# Nanobody variants against an electron transfer flavoprotein

Our target is an electron transfer flavoprotein subunit alpha/FixB family protein from Pseudomonadota, or possibly one domain of it.

Target sequence: MTDRKNILMVAAEKQAEALRMASGLTLLDDAVRIVAWGKLPDEPAVAEQMEALAFAEVPLDELEASSSGMGVLARQIIDNDVVFIV

Starting nanobody, numbered sequentially along the chain: QVQLQESGGGLVQPGGSLRLSCAASGFTFSFSEMSWVRQAPGEGREWVSYITGAGRRKYYADSVKGRFTIARDNVKNTLYLLMDSLKSDDTAVYYCARTFGPPQYYNDLEYMDVWGQGTQVTVSS

Predicted complex (target, then binder):
Amino acid sequence: MTDRKNILMVAAEKQAEALRMASGLTLLDDAVRIVAWGKLPDEPAVAEQMEALAFAEVPLDELEASSSGMGVLARQIIDNDVVFIV
Amino acid sequence: QVQLQESGGGLVQPGGSLRLSCAASGFTFSFSEMSWVRQAPGEGREWVSYITGAGRRKYYADSVKGRFTIARDNVKNTLYLLMDSLKSDDTAVYYCARTFGPPQYYNDLEYMDVWGQGTQVTVSS
């Protein structure tokens, strides 16, 4: 109905950066969601972004490096307008 | 492993109340949108309610609006459905489900990827 985009952020290699980018994207009118490839590391940069993302209610799913995780990722890619892989 | 388990169902008279619980494990519950879905005997599944990760947005099917309240406790990883003013038409198996689709598909069953086993609610006079 509008120009609003559904955005998928895939946090693969540079997870803290991916989360920071996702946080910035929430300042626009677009809907943002995140998939993380594996567990997010327990480090300050990640924790800081997780607090911001929780406040913004950005959905996030940590996917296993497995066939089931790839299935979830594929569905997310199909269902979103814009995909970033970082 | 990702799991959802409902509880709190039972037999209640019309006009009565029940509180359903859904225990979540194996995923980051506070970052997941969640829904309640019900299935009456001989019928398909009907979306009932939806809640965002922090609980700031809640939506309800017209058939339950004003009578049901969805809530969540992100410390206990638990989803709730408070049902008041129950009617015989509310008789169903109630499921909690994790939703994953874009926001405009909040009530679309095709975007629910994790389901519990269900809890029976029976409303009879």

Every structure and every effect on binding here is a computer model's prediction, and none has been measured.

## 1. E33D

We begin in CDR1 with E33D. The binder's E33 forms a salt bridge with the target's R33 and rests against its P59. This mutant ranks lower, so we keep glutamate. The model finds no reliable way to dock it. Aspartate has the same charge but is one carbon shorter, and it may struggle to reach the arginine.

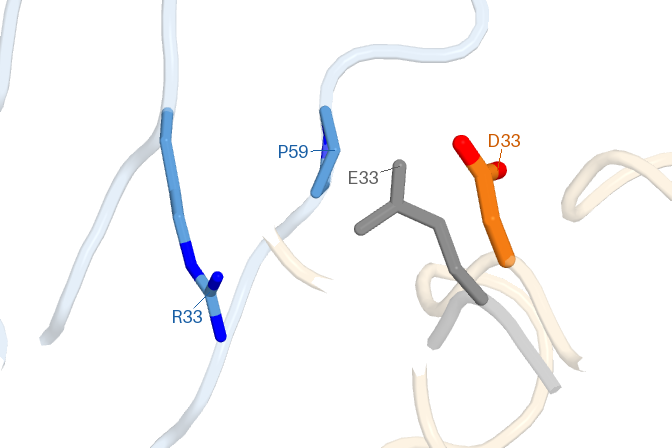
E33D with target R33 and P59, showing the old side chain in gray, the new one in orange and target residues in blue. Throughout, dashed lines are the polar contacts of just the one model drawn; the text follows the consensus of the predictions, so the two can differ.

## 2. F100D

Over in CDR3, we have F100D. The binder's F100 lies against target R75 and makes backbone hydrogen bonds to target R33 and Q76. The calculation strongly disfavors the change, and phenylalanine stays. No dependable complex emerges, but a small, charged side chain is presumably a poor substitute for a broad aromatic face.

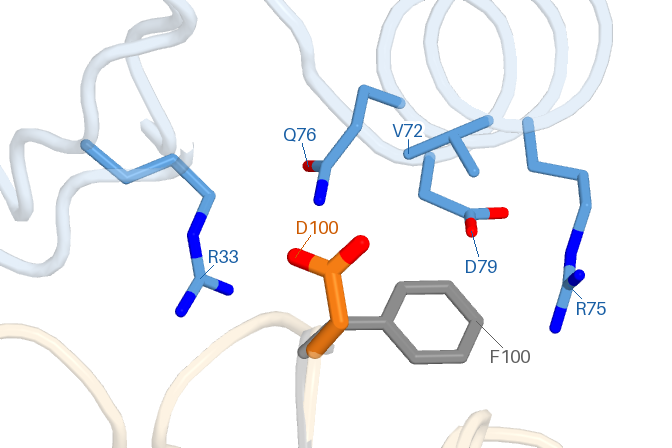
F100D, overlaid on the parent's pose, with target R33, R75 and Q76.

## 3. Q104L

Further along CDR3, Q104L replaces a glutamine that only grazes target N6. The ranking hardly moves, so we keep Q104. Leucine does settle against target R4, N6 and A31, with a backbone hydrogen bond to N6. Meanwhile, binder F100 shifts from target R75 to R33 and V35, and binder T99 takes over its hydrogen bond to R33. The gains and losses may simply cancel.

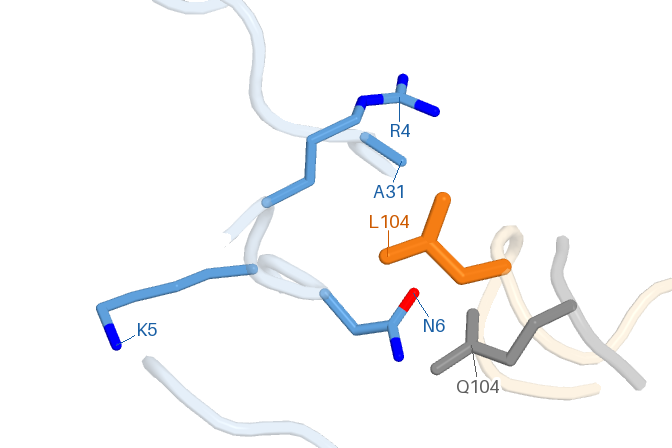
Q104L with target R4, N6 and A31.

## 4. G55H

Now look at CDR2, where G55H alters a glycine that makes a backbone hydrogen bond to target E57. The mutant ranks far lower, and we set it aside. The model cannot place it with confidence. Glycine permits unusual backbone angles and takes little room, so histidine may distort this turn or crowd the target.

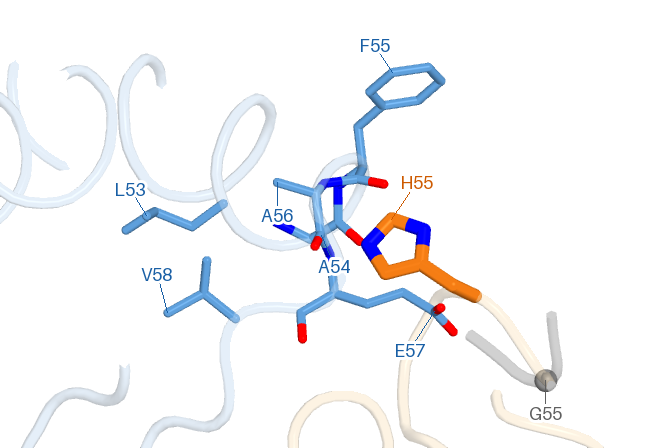
G55H, overlaid on the parent's pose, with target residues L53 through V58.

## 5. F100E

With F100E we return to the ring that contacts target R75, at a position hydrogen-bonded to target R33 and Q76. The change is computed to be highly unfavorable, and F100 remains. Again there is no trustworthy pose. Both acids fare badly despite their different lengths, which points to the lost ring, the added negative charge, or both.

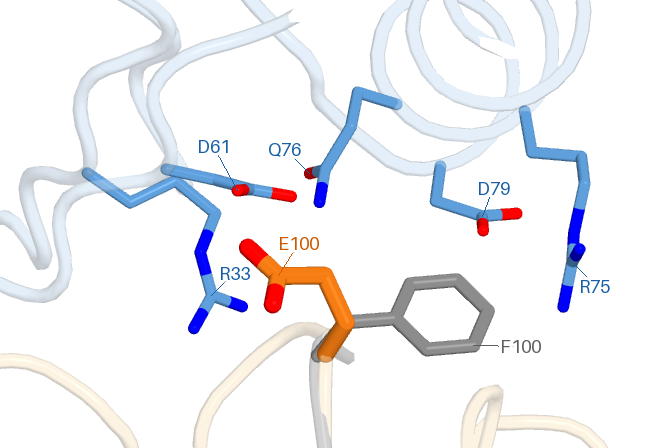
F100E, overlaid on the parent's pose, with target R33, D61, R75 and D79.

## 6. S30R

Back in CDR1, S30R replaces a serine that has no consistent contact with the target. The calculation favors this mutant, and it becomes the parent sequence, our baseline for comparison. R30 forms a salt bridge with E51 on a target helix. Its long, positive side chain probably helps by reaching a charge that serine leaves unused.

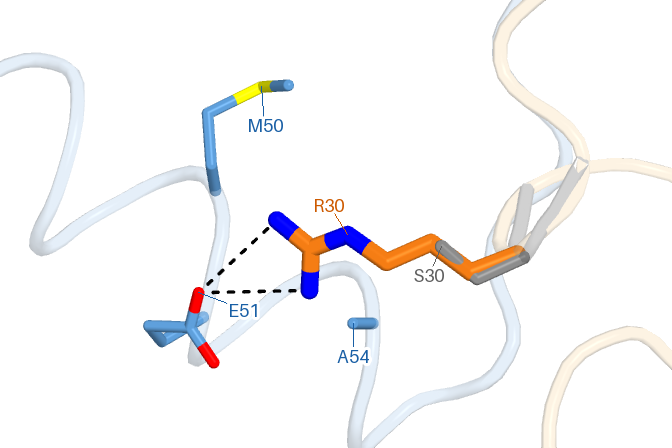
S30R with target M50, E51 and A54.

## 7. R56K

Next comes R56K in CDR2. The arginine hydrogen-bonds to the backbone of target F55 and engages target E57 through packing, a backbone hydrogen bond and a salt bridge. The mutant ranks about level with the parent sequence, which keeps R56. Lysine loses the salt bridge, retains the other contacts and also leans on F55. That packing, with the conserved positive charge, may make up the difference.

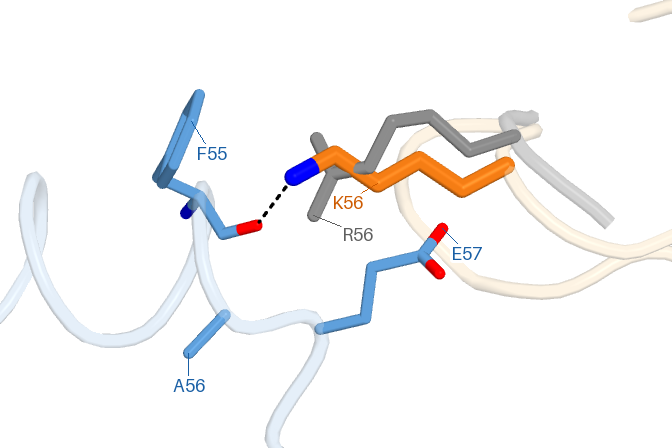
R56K with target F55, A56 and E57.

## 8. T52V

Staying in CDR2, we take T52V, where the threonine hydrogen-bonds to target E57. The calculation puts this mutant far below the parent sequence, so we drop it. Its placement on the target is uncertain. Valine is close to threonine in shape but has a methyl in place of the hydroxyl, making the missing hydrogen bond the likely cause.

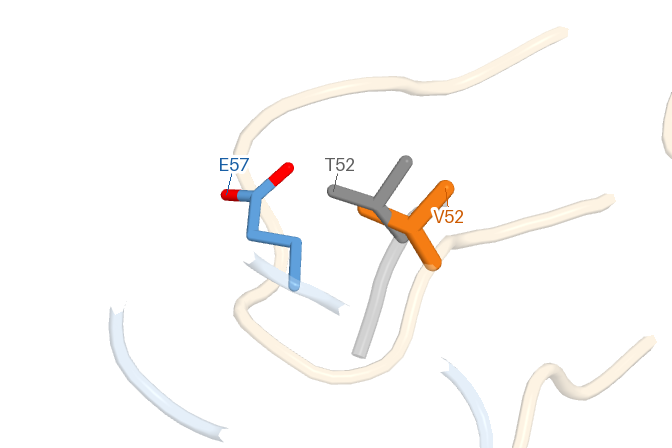
T52V with target E57.

## 9. T28L

Consider T28L in CDR1. This threonine hydrogen-bonds to target E62 in the starting design, but in the current parent sequence it only brushes target L60 and E62. The mutant ranks far higher, and we carry L28 forward alongside R30. Leucine packs against both of those strand residues. It probably covers nonpolar surface that threonine leaves open; remember that even glutamate has a hydrocarbon stem.

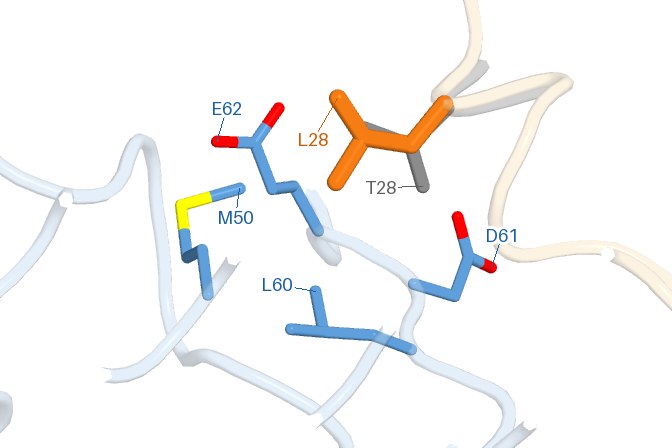
T28L with target L60 and E62.

## 10. R56N

R56N revisits the arginine that bonds to the backbone of target F55 and pairs with target E57. This change is strongly disfavored, so arginine stays. Asparagine still touches and hydrogen-bonds to E57, but the salt bridge and the F55 bond are gone. Binder G55 also loses its bond to E57, and binder E33 leaves target P59. Since lysine is tolerated without a salt bridge, the position seems to need length, positive charge, or both.

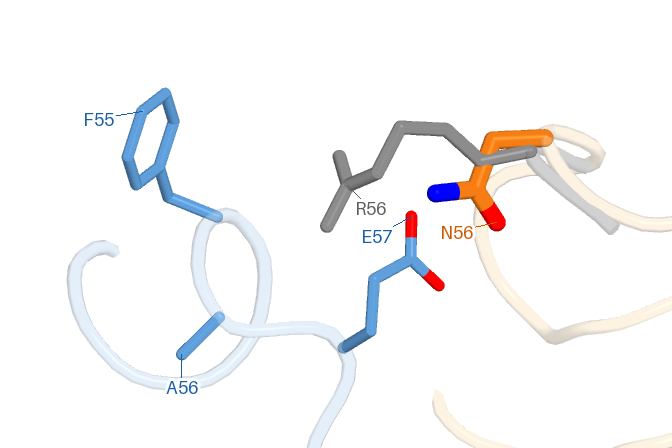
R56N with target F55, A56 and E57.

## 11. T52S

Now T52S puts serine in place of the threonine that hydrogen-bonds to target E57. The change is computed to be roughly neutral, and we retain T52. Serine makes the same bond. Set beside the valine result, this suggests that the hydroxyl matters and the methyl is dispensable.

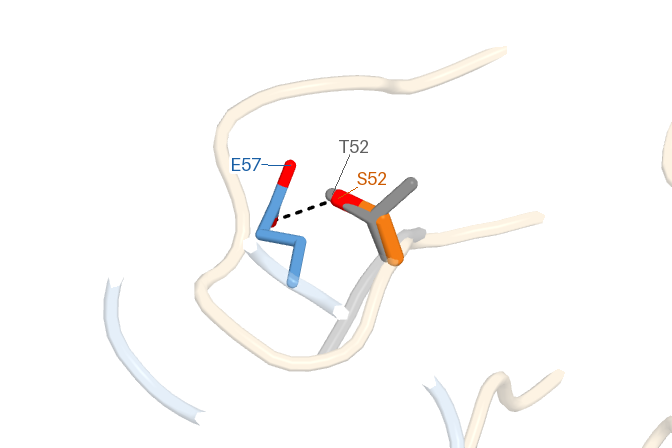
T52S with target E57.

## 12. G53P

One position along, G53P replaces a glycine in only faint contact with target E57. This mutant ranks higher, so P53 joins L28 and R30 in the parent sequence. The proline ring sits against E57, although binder R56 gives up its backbone hydrogen bond to that residue. The added packing may explain the gain, and proline may also steady the loop in a suitable shape.

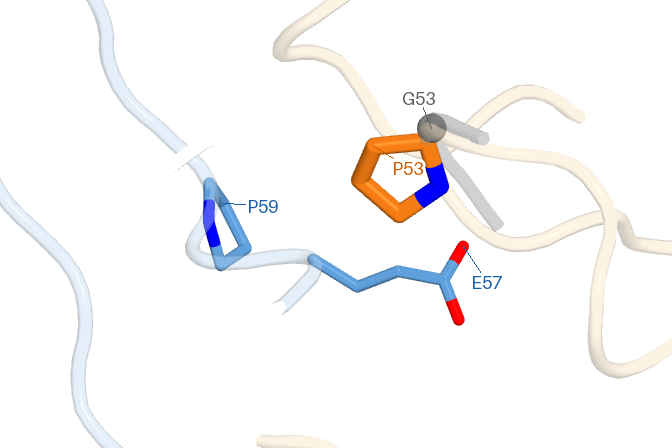
G53P with target E57 and P59.

## 13. Q104N

In CDR3, Q104N shortens the glutamine that skims target N6. The calculation sees little difference, and Q104 stays. Asparagine makes no lasting target contact, while binder F100 moves from target R75 to R33, V35 and P59. With leucine also neutral, position 104 appears to contribute little.

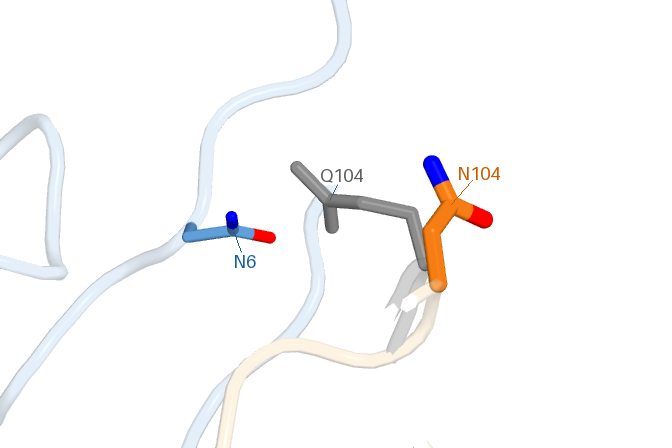
Q104N with target N6.

## 14. F31V

We turn to F31V in CDR1. The phenylalanine nestles among target M50, L53, A54 and L60, and its backbone hydrogen-bonds to that of L60. The mutant ranks much lower, so we keep F31. Valine preserves the bond and most of these neighbors but misses L53. Elsewhere, binder L28 loses target L60 and binder R56 loses its salt bridge, despite some new contacts in CDR2 and CDR3. Valine is probably too small to fill this hydrophobic patch.

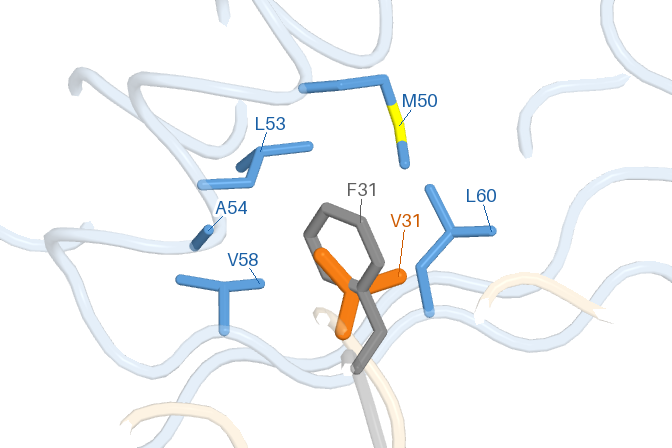
F31V with target M50, L53, A54 and L60.

## 15. P53R

P53R exchanges the CDR2 proline resting on target E57 for arginine. The calculation heavily disfavors it, and proline remains. You might expect a positive charge to suit E57, yet no convincing pose results. Glycine and proline are both compact, so arginine may be too bulky here or may upset the turn.

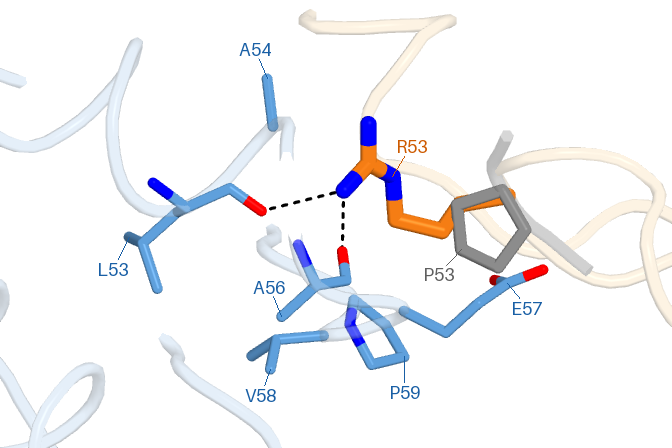
P53R with target A54, E57 and P59.

## 16. G101Q

G101Q adds a side chain to a CDR3 glycine that makes a backbone hydrogen bond to target R33. The ranking is essentially unchanged, so we keep G101. Glutamine preserves the bond, plausibly because it needs no particular binder side chain. Binder F100 trades target R75 for R33, V35 and P59, and binder L28 slips off target L60, with no evident net cost.

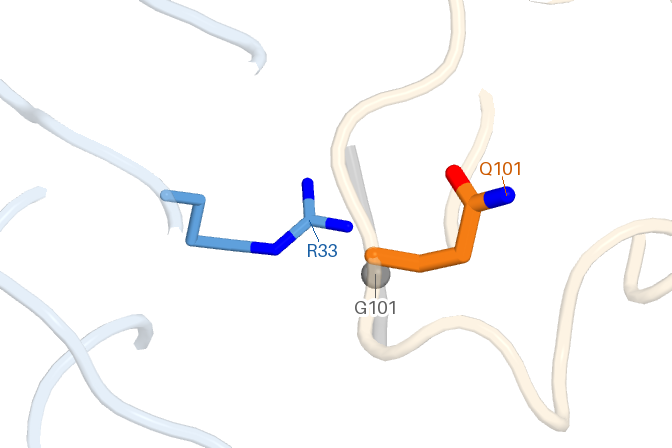
G101Q with target R33.

## The overall picture

Our best design carries T28L+S30R+G53P. It ranks far higher than the start, and its interface is predicted with confidence.

Final sequence: QVQLQESGGGLVQPGGSLRLSCAASGFLFRFSEMSWVRQAPGEGREWVSYITPAGRRKYYADSVKGRFTIARDNVKNTLYLLMDSLKSDDTAVYYCARTFGPPQYYNDLEYMDVWGQGTQVTVSS

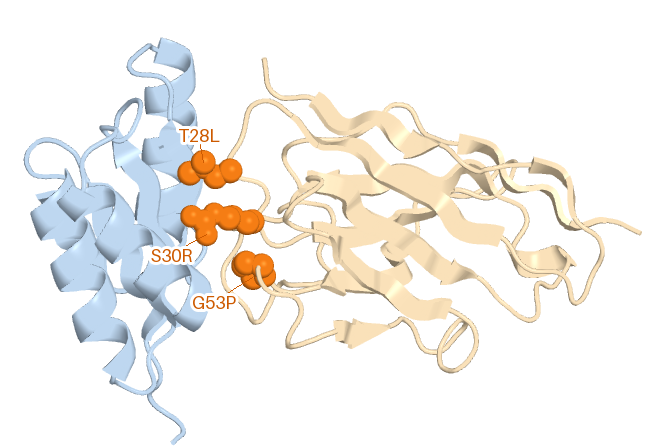
The whole final complex, with the target in pale blue, the binder in pale orange and side chains that differ from the start as orange spheres.

So what does this target want from a binder? In CDR1, the predictions favor leucine at 28 against target L60 and E62, arginine at 30 for target E51, a large hydrophobic ring at 31, and glutamate at 33 to reach target R33.

In CDR2, they favor a loop fitted around target E57, with a hydroxyl at 52, proline at 53, glycine at 55 and a long, positive side chain at 56. In CDR3, they favor phenylalanine at 100, while 101 and 104 tolerate the changes tried. Binder R98, P102, P103 and Y111 also contact the target in the model, but their importance is untested.

The predictions argue against shortening binder residues 31 or 33, removing the hydroxyl at 52, putting bulky side chains at 53 or 55, using a short, neutral one at 56, or placing an acid at 100.